Shaping an antibody against Candida albicans eL27

A protein surface that mixes positively charged lysine and arginine with aromatic and aliphatic side chains poses a double problem: a binder must cover the nonpolar groups while leaving the charged ones water or a polar partner. Here that surface belongs to large ribosomal subunit protein eL27 of Candida albicans, and the binder is an antibody Fv. All structures and the binding outcomes drawn from them are computed, not measured.

Target sequence: MAKFIKSGKVAIVVRGRYAGKKVVIVKPHDEGTKSHPFPHAIVAGIERAPLKVTKKMDAKKVTKRTKVKPFVKLVNYNHLMPTRYSLDVESFKSAVTSEALEEPSQREEAKKVVKKAFEEKHQAGKNKWFFQKLHF

Starting antibody: VH: QVQLQESGAGLVKPSETLSLTCGVAGGSISSANSSWIRQPPGKGLEWIGEIQTSGDTYYNPSLKSRVTISVDTSKSQFSLKLSSVTAADTAVYYCARGEEFDSGTPAIVYWGQGTLVTVSS VL: DIQMTQSPSILSASVGDRVTITCRASQSILGLLAWYQQKPGKAPTLVIYDASKLHSGVPSRFSGTESGTEFTLTISSLQPDDFATYYCQQNLTEALTFGQGTKLEIK

A model of the two together, with the target as the first chain:
């Protein structure tokens, strides 16, 4: 279990408010932390998936259709199902920390950084499965 | 189009290491995931493992302690080593390559012809 | 990690029959399922990806569906070329798994 939970790994949340949502592992805590003394990870995810884009669309239409609604959250390892998919977290991992999640204005700033990064990746055609709506 | 060809010894003694190489033609080895699958005679397919474009390797948990998959991009080859073989490792071994569809999901599309490896004293 | 169970193990049918092969996942795989066809002495070939999408060049008599953790492959009017062994495979998790196979035999 723990060997498959590493930074940049895509997982599915299987419990709670965000059950069924795709997340990327930003910071794993295999041994927990002082404030959360159990295996958990800080994750960034998509609450609402963006629209599809094609190569024929102009830049204005692409920008409009690729808006995402992100979330950031602390999730117990037992509530994550790791997948074979990955996403590069370098552009936002410094903003997405345990400390930021506990302070409302830092949490909102972390969400803005994640939103920008996700939109840029989607607009560039990267990580296609991550941005697709899940089948249920 | 993309073609895969397995090569290596067809007879391996018990306790030794099974070693196979897959040559990839008609495509860049670094642009898709590279996999090994085996099929014991008269039985079903068993996924052995893969090396992804990131360089990350994933192995069947039942084989993980004995298996290594690696890639040599300069030779356009990837390989399988399976140590400490027994008769239970006798199988047809396939190398395989994925293709990513518009959905962003991969599926194995290209298979080698398969090569029988027999483990026998 | 994820077990894929196919049924039946062997299916006898005649040319022209409608046949259905099932595959059940031990947990949700989010529609990430492929179907493969394998003829004796040959490598498998891809039939269906993403549970329901036909691979290029596959005849339209093949179709795939999903309901929860149950997936089906249907051949609407069986042709001589369709007698083969069929495998499902999930590709959600890092350790990919095949079903045990269904042999479709001429009756």
């Amino acid at each position: 279990m723990a060997k498959f939970i590493k930074s940049g790994k895509v997982a599915i949340v299987v419990r709670g408010r965000y059950a069924g949502k795709k997340v990327v592992i930003v910071k794993p805590h295999d041994e927990g932390t002082k404030s959360h003394p159990f295996p958990h990870a800080i994750v960034a995810g998509i609450e609402r998936a963006p629209l599809k884009v094609t190569k024929k669309m102009d830049a204005k239409k692409v920008t409009k259709r690729t808006k995402v609604k992100p979330f950031v959250k602390l999730v117990n390892y037992n509530h994550l199902m790791p997948t074979r998919y990955s996403l590069d977290v370098e552009s936002f991992k410094s903003a997405v920390t345990s400390e930021a999640l506990e302070e409302p204005s830092q949490r909102e700033e972390a969400k803005k950084v994640v939103k920008k990064a996700f939109e840029e990746k989607h607009q560039a055609g990267k990580n296609k499965w991550f941005f697709q709506k899940l089948h249920f | 189009q993309v073609q895969l060809q397995e090569s290596g010894a067809g007879l391996v003694k018990p306790s030794e290491t099974l070693s196979l190489t897959c040559g990839v033609a008609g495509g860049s080895i670094s642009s898709a995931n590279s996999s090994w699958i085996r099929q014991p005679p008269g039985k079903g397919l068993e996924w052995i493992g893969e090396i992804q474009t990131s360089g990350d390797t994933y192995y069947n948990p039942s084989l993980k302690s004995r298996v290594t998959i690696s890639v040599d991009t300069s030779k356009s080859q990837f390989s399988l080593k399976l140590s400490s073989v027994t008769a239970a490792d006798t199988a047809v071994y396939y190398c395989a390559r994925g293709e990513e569809f518009d959905s962003g999901t991969p599926a194995i599309v290209y298979w080698g012809q398969g090569t029988l490896v027999t483990v026998s004293s | 990690d994820i077990q894929m169970t196919q049924s039946p193990s062997i299916l006898s049918a005649s040319v022209g029959d409608r046949v259905t092969i099932t595959c059940r996942a031990s947990q949700s795989i989010l529609g990430l399922l492929a179907w493969y066809q394998q003829k004796p002495g040959k490598a498998p070939t891809l039939v269906i990806y993403d549970a329901s999408k036909l691979h290029s060049g596959v005849p339209s008599r093949f179709s795939g569906t999903e309901s929860g953790t149950e997936f089906t492959l249907t051949i609407s009017s069986l042709q001589p070329d369709d007698f083969a062994t069929y495998y499902c495979q999930q590709n959600l998790t890092e350790a990919l798994t095949f079903g045990q196979g269904t042999k479709l035999e001429i009756k």

HC and LC mark the antibody's heavy and light chains, each numbered sequentially. Every variant is made from, and compared with, the best design so far, called the parent.

What does LC p.Asn91Trp do in CDR-L3?

Result: The modelled interaction gets stronger, and this variant becomes the parent. Asparagine only grazes target Arg84 and Tyr85, whereas tryptophan lies against Arg84 and hydrogen-bonds to Tyr85 through its own backbone. An aromatic face suits arginine's flat, charged end, which may outweigh the loss of HC Pro106 packing on target Tyr85.

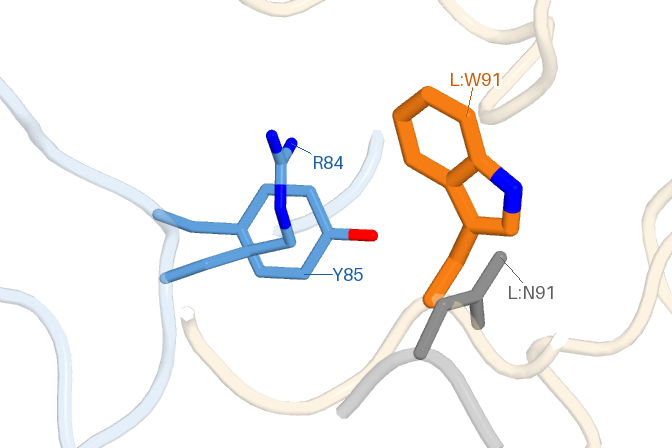
LC p.Asn91Trp is shown with the old side chain in gray, the new one in orange, and target Arg84 and Tyr85 in blue. The close-ups each come from a single predicted structure, whose polar contacts are dashed; the text goes by what most predictions agree on, which may be fewer bonds.

What follows from combining HC p.Asn33Asp in CDR-H1 with LC p.Leu92His and p.Leu96Trp in CDR-L3?

Result: The predicted loss is large, and the parent stays. In the parent, HC Asn33 brushes target Arg84, LC Leu92 covers target Met81 and Thr83, and LC Leu96 rests on target Arg84. The variant cannot be placed reliably, so its contacts are unknown. Trading the leucines for a polar ring and a bulky one may spoil the fit, but no replacement can be blamed alone.

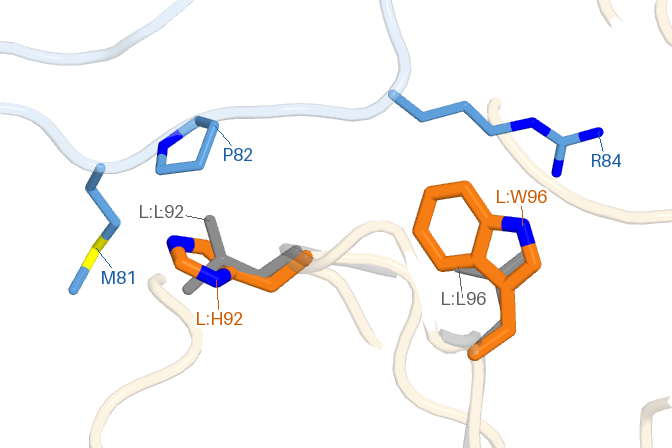
LC p.Leu92His and p.Leu96Trp appear near target Met81, Pro82 and Arg84, with the old binder laid onto the new pose.

How does HC p.Pro106His in CDR-H3 fare alongside LC p.Trp91Thr and p.Ala95Ser?

Result: Predicted binding is about the same, so the parent is kept. HC His106 packs against target Tyr85 and bonds to it through its backbone, where proline hardly reached. LC Thr91 keeps its backbone bond to Tyr85 but gives up the packing on target Arg84, so these effects may cancel. LC position 95 has no lasting contact either way.

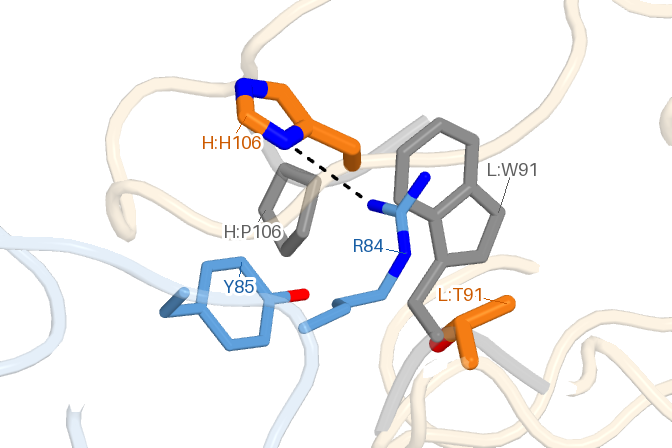
LC p.Trp91Thr and HC p.Pro106His are drawn with target Arg84 and Tyr85.

What happens when HC p.Gln52Glu puts an acid into CDR-H2?

Result: The modelled interaction holds level, and the replacement is dropped. Glutamate, like glutamine, only skims target Arg84 and forms no salt bridge. CDR-H3 gains contacts with target Tyr85, Asn127 and Lys128, while the salt bridges to target Lys6 and Lys9 disappear.

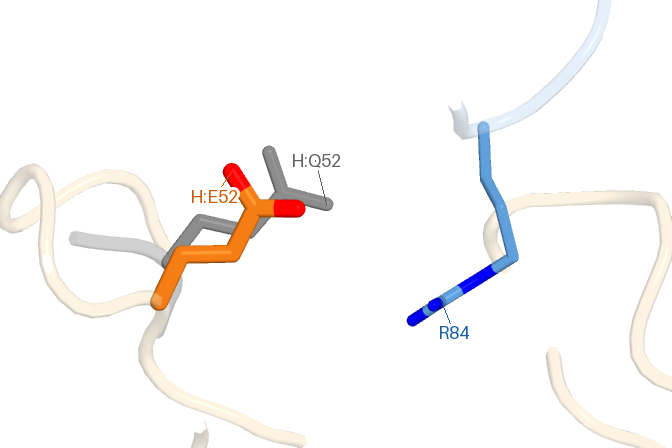
HC p.Gln52Glu is shown beside target Arg84.

What is the joint effect of HC p.Asp102Ser, LC p.Gly31Leu and LC p.Trp91Met?

Result: The modelled interaction gets much weaker, and none is kept. HC Ser102 loses the aspartate's contact with target Asn127. LC Met91 retains the backbone bond to target Tyr85 without tryptophan's packing on Arg84, and LC Leu31, like glycine, scarcely meets target His135. The antibody also shifts and loses its salt bridge to target Lys6, so the cause may be spread across the interface.

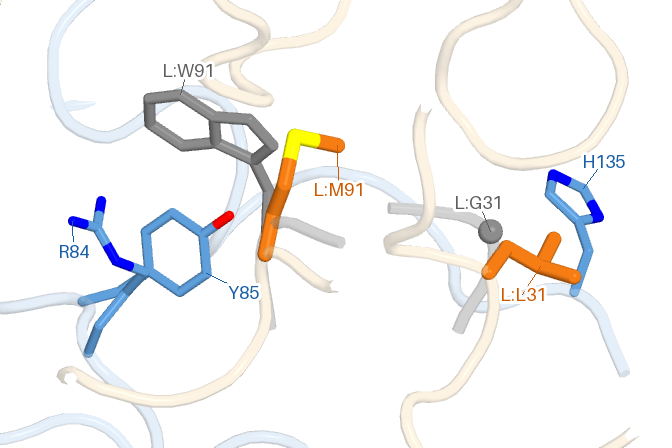
LC p.Trp91Met and p.Gly31Leu appear with target Arg84, Tyr85 and His135.

How does CDR-L1 respond to LC p.Leu30Phe?

Result: There is a predicted gain, and this becomes the parent. Both side chains contact target Ile12, Leu134 and Phe136, but phenylalanine reaches Met81 in place of Trp129. Its broad ring plausibly fits this nonpolar patch better in the present design.

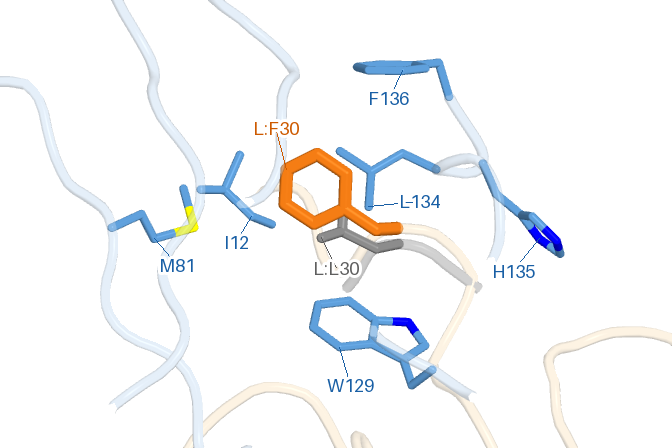
LC p.Leu30Phe is drawn among target Ile12, Met81, Trp129, Leu134, His135 and Phe136.

What does HC p.Tyr59Ile do in CDR-H2?

Result: Predicted binding hardly moves, and the parent stays. Neither side chain holds a contact with the target, which probably explains the indifference. New contacts elsewhere, with target Lys128 and His135, bring no clear benefit.

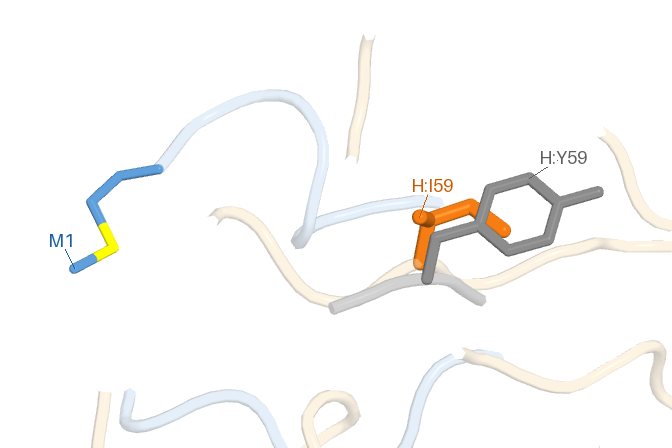
HC p.Tyr59Ile is shown with target Met1.

What comes of placing a ring in CDR-L3 with LC p.Thr93Tyr?

Result: There is no clear predicted gain or loss, so threonine stays. Threonine lightly touches target Arg84, while tyrosine leans on target Met81. CDR-H3 also picks up target Lys126 and Lys128, but HC Tyr58 loses its hydrogen bond to target Lys9, perhaps offsetting the additions.

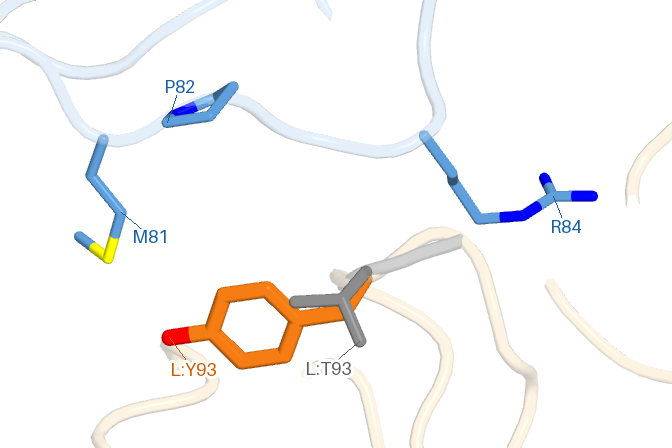
LC p.Thr93Tyr appears beside target Met81, Pro82 and Arg84.

How do HC p.Pro106Trp, LC p.Phe30Met and LC p.Leu92Tyr act together?

Result: The modelled interaction gets weaker, and the parent is retained. LC Tyr92 adds packing on target Met81 and Pro82 and a hydrogen bond to the Met81 backbone. However, LC Met30 lets go of target Met81 and Phe136, and HC Trp106 hardly engages the target. The antibody shifts, gaining a bond to target His135 and losing one to Lys9. Thinner coverage of the nonpolar patch is one possible cause.

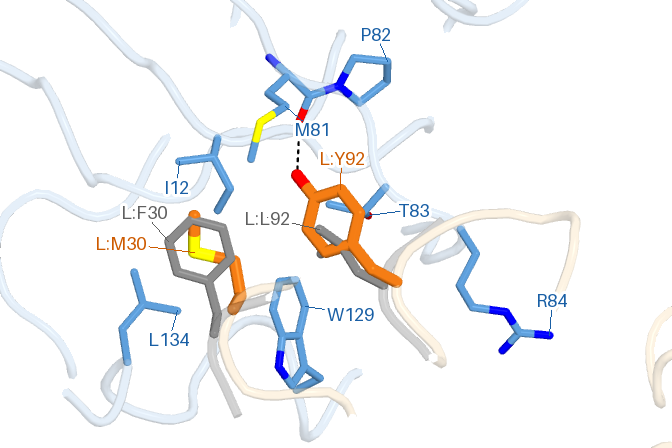
LC p.Leu92Tyr and p.Phe30Met are drawn with target residues including Ile12, Met81, Pro82, Thr83 and Leu134.

What happens with HC p.Gly98Leu and p.Pro106His in CDR-H3, plus LC p.Trp91Thr?

Result: A slight predicted gain makes this the parent. HC Leu98 just reaches target Arg84, where glycine had no stable contact, and HC His106 settles against target Tyr85 and Trp129. LC Thr91 loses the Arg84 packing but keeps its backbone bond to Tyr85. Contacts also form elsewhere with target Phe4, Lys9 and Trp129. Fuller coverage of the target's aromatic rings may help, though no replacement is tested alone.

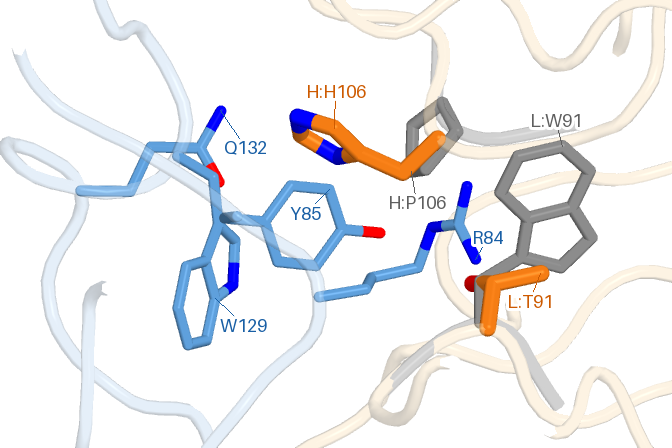
LC p.Trp91Thr and HC p.Pro106His are shown with target Arg84, Tyr85, Trp129 and Gln132.

What does LC p.Leu96Phe do in CDR-L3?

Result: The modelled interaction is essentially unchanged, and leucine stays. Either residue rests against target Arg84, suggesting that both supply enough nonpolar surface. Elsewhere, packing on target His135 appears and the bond from HC Gln52 to target Lys9 goes.

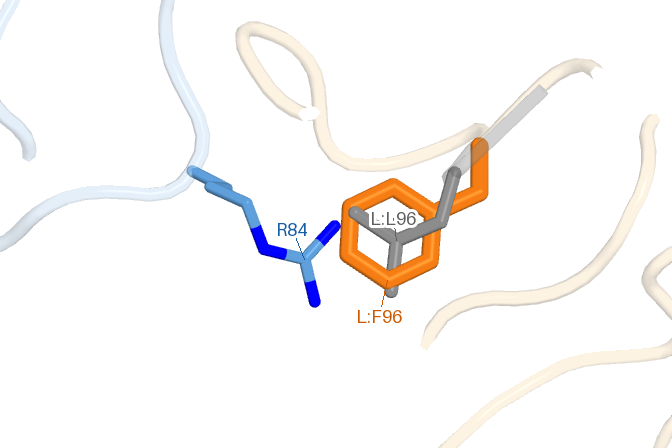
LC p.Leu96Phe appears next to target Arg84.

What follows when HC p.Thr53Pro and LC p.Phe30Pro put prolines into CDR-H2 and CDR-L1?

Result: Predicted binding stays level, and neither is adopted. HC position 53 has no persistent target contact before or after. LC Pro30 keeps target Leu134 and exchanges Ile12 and Met81 for Phe136, so a small ring can apparently serve on this patch. Some contacts with target Phe4, Lys9 and Tyr85 lapse elsewhere.

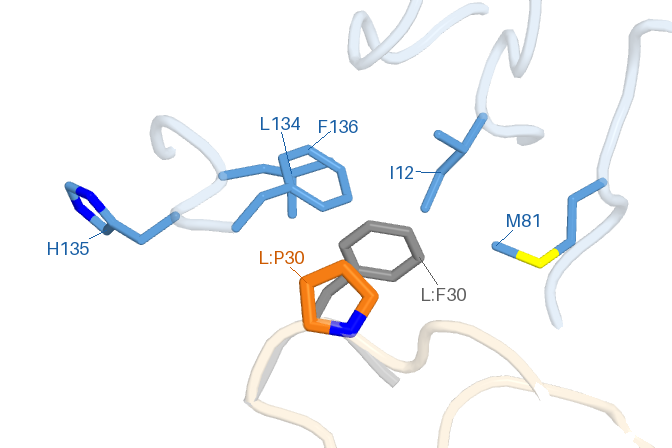
LC p.Phe30Pro is drawn with target Ile12, Met81, Leu134, His135 and Phe136.

How does CDR-H3 respond to HC p.Ser103Gln?

Result: This is a predicted loss, so serine stays. Serine brushes target Lys128, while the longer glutamine finds no steady partner. LC Leu92 also comes away from target Trp129, although packing is added on target Tyr85 and His135. A small residue may suit the loop's shape, but the contacts do not settle the cause.

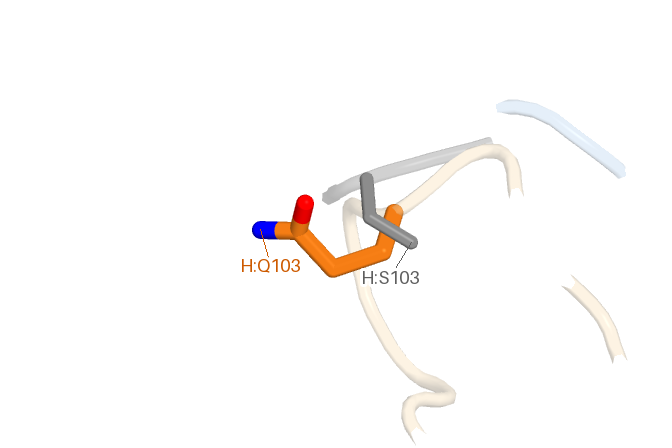
HC p.Ser103Gln is shown with no target residue near enough to draw.

What does returning to leucine with LC p.Phe30Leu do?

Result: The modelled interaction is about as strong as before, and the parent stands. Leucine keeps target Ile12 and Leu134 and swaps Met81 for Trp129. Phenylalanine's earlier advantage therefore seems to depend on the surrounding design, whose CDR-H3 and CDR-L3 have since changed.

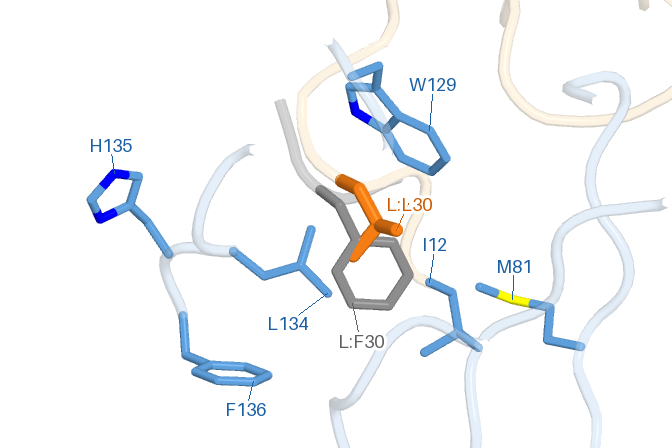
LC p.Phe30Leu appears among target Ile12, Met81, Trp129, Leu134, His135 and Phe136.

How does HC p.Phe101Leu in CDR-H3 fare with LC p.Phe30Pro?

Result: The modelled interaction gets stronger, and both replacements pass into the parent. LC Pro30 again sits on target Leu134 and Phe136, leaving Ile12 and Met81, while neither residue at HC position 101 holds a target contact. The contacts do not explain the gain. Since the same proline gave no gain alongside HC p.Thr53Pro, the accompanying replacement seems to matter, perhaps through loop shape.

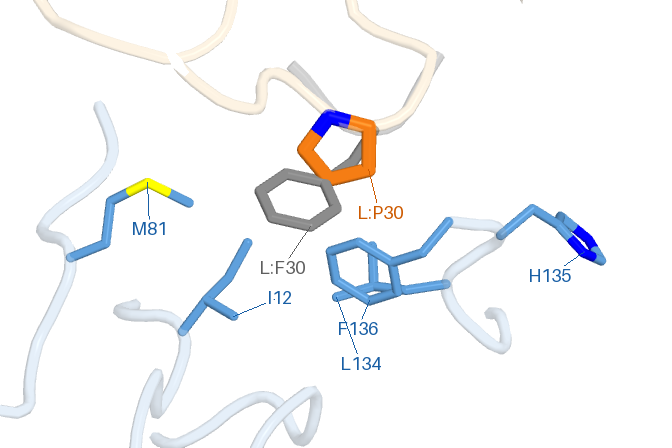
LC p.Phe30Pro is shown near target Ile12, Met81, Leu134, His135 and Phe136.

What is the effect of HC p.Glu50Asp and p.Thr57Gln in CDR-H2?

Result: Predicted binding changes little, and the parent is kept. The shorter acid still forms the salt bridge with target Arg84, but HC Gln57 lacks threonine's backbone bond to target Lys3. The loop also releases target Phe4 and Lys6, possibly balanced by new packing on target Arg84, Tyr85 and Phe136.

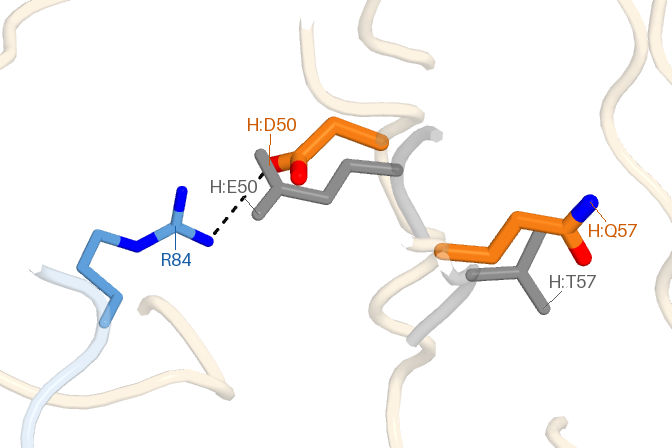
HC p.Glu50Asp and p.Thr57Gln are drawn with target Arg84.

What happens when LC p.Thr91Val exchanges a hydroxyl for a methyl?

Result: The modelled interaction holds steady, and threonine stays. The hydrogen bond to target Tyr85 comes from this position's backbone, which probably explains why valine preserves it, as tryptophan and methionine do.

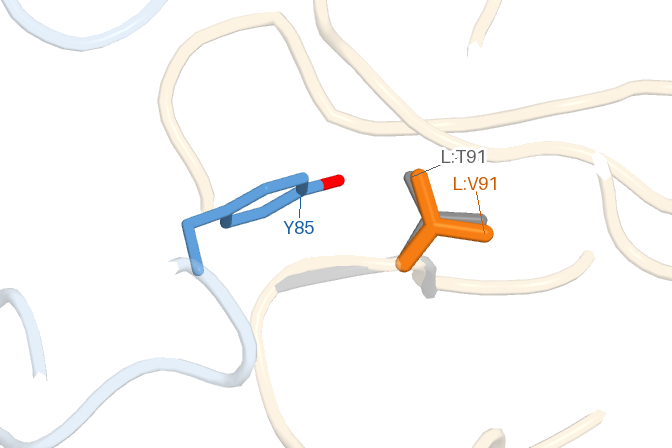
LC p.Thr91Val appears beside target Tyr85.

What does HC p.His106Gln do in CDR-H3?

Result: No clear gain or loss is predicted, and histidine remains. Glutamine reproduces its hydrogen bond to target Arg84, along with its backbone bond to and packing against target Tyr85. Both side chains can donate and accept hydrogen bonds, so the ring itself appears dispensable.

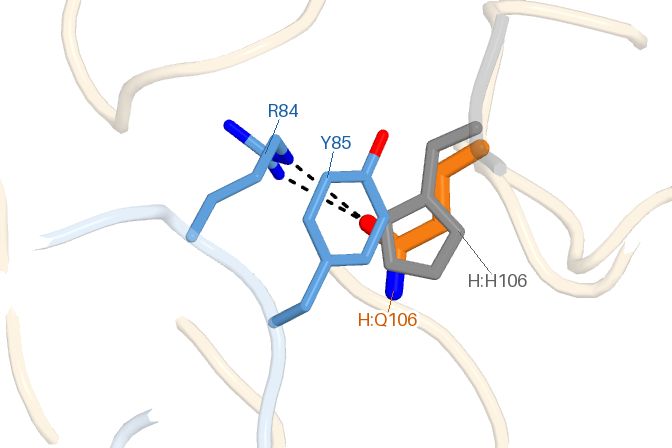
HC p.His106Gln is shown with target Arg84 and Tyr85.

What comes of removing a CDR-L3 charge with LC p.Glu94Leu?

Result: Predicted binding is much the same, and the parent stays. Leucine gives up the salt bridge to target Lys9, but still lies against target Phe4 and Arg84 and adds a bond from its backbone to Arg84. CDR-H2 loses contacts with target Lys3 and Lys6, while new packing on target Tyr85 and Phe136 may compensate.

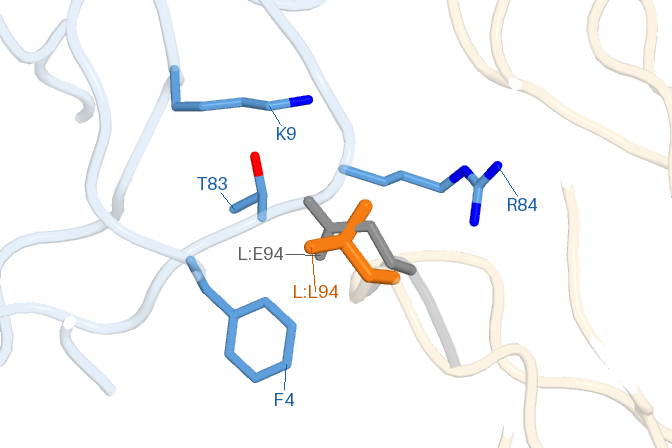
LC p.Glu94Leu is drawn with target Phe4, Lys9, Thr83 and Arg84.

The best design overall differs from the start by HC p.Gly98Leu, p.Phe101Leu and p.Pro106His, and LC p.Leu30Pro and p.Asn91Thr. Its modelled interaction is much stronger than the starting antibody's, and its interface is predicted with confidence.

Final antibody: VH: QVQLQESGAGLVKPSETLSLTCGVAGGSISSANSSWIRQPPGKGLEWIGEIQTSGDTYYNPSLKSRVTISVDTSKSQFSLKLSSVTAADTAVYYCARLEELDSGTHAIVYWGQGTLVTVSS VL: DIQMTQSPSILSASVGDRVTITCRASQSIPGLLAWYQQKPGKAPTLVIYDASKLHSGVPSRFSGTESGTEFTLTISSLQPDDFATYYCQQTLTEALTFGQGTKLEIK

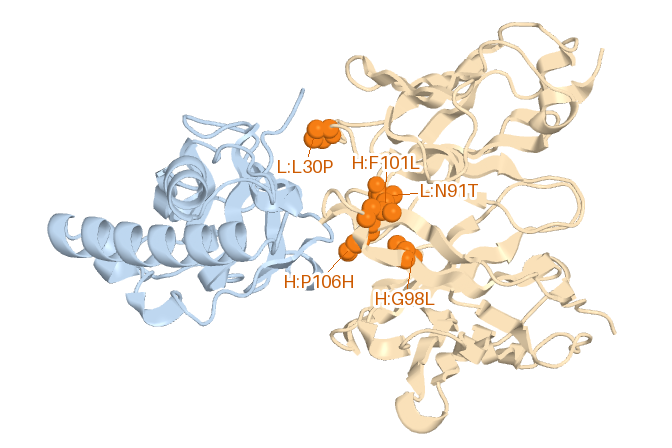
The whole final complex shows the target in pale blue, the antibody in pale orange, and side chains that differ from the start as orange spheres.

The predictions favor a binder built around target Arg84 and Tyr85. The arginine takes an acid at HC position 50, either glutamate or aspartate, and leucine or phenylalanine at LC position 96. Histidine or glutamine at HC position 106 engages both target residues. LC position 91 bonds to Tyr85 through its backbone, with threonine or valine sufficient in the final setting. LC Leu92 pairs its backbone with that of Arg84 while covering target Met81, Thr83 and Trp129.

Around this center, the favored design places HC Thr105 and LC Leu32 against target Trp129, and a nonpolar residue at LC position 30 against target Leu134 and Phe136, its best size depending on the other loops. HC Asp56 and LC Glu94 pair with target Lys6 and Lys9, though variants lacking these bridges can hold level.

The predictions argue against lengthening HC Ser103 to glutamine. They also suggest caution with several simultaneous replacements that include a ring at LC position 92 or that shift the antibody on its site, since each such variant brings a predicted loss, even when new contacts appear.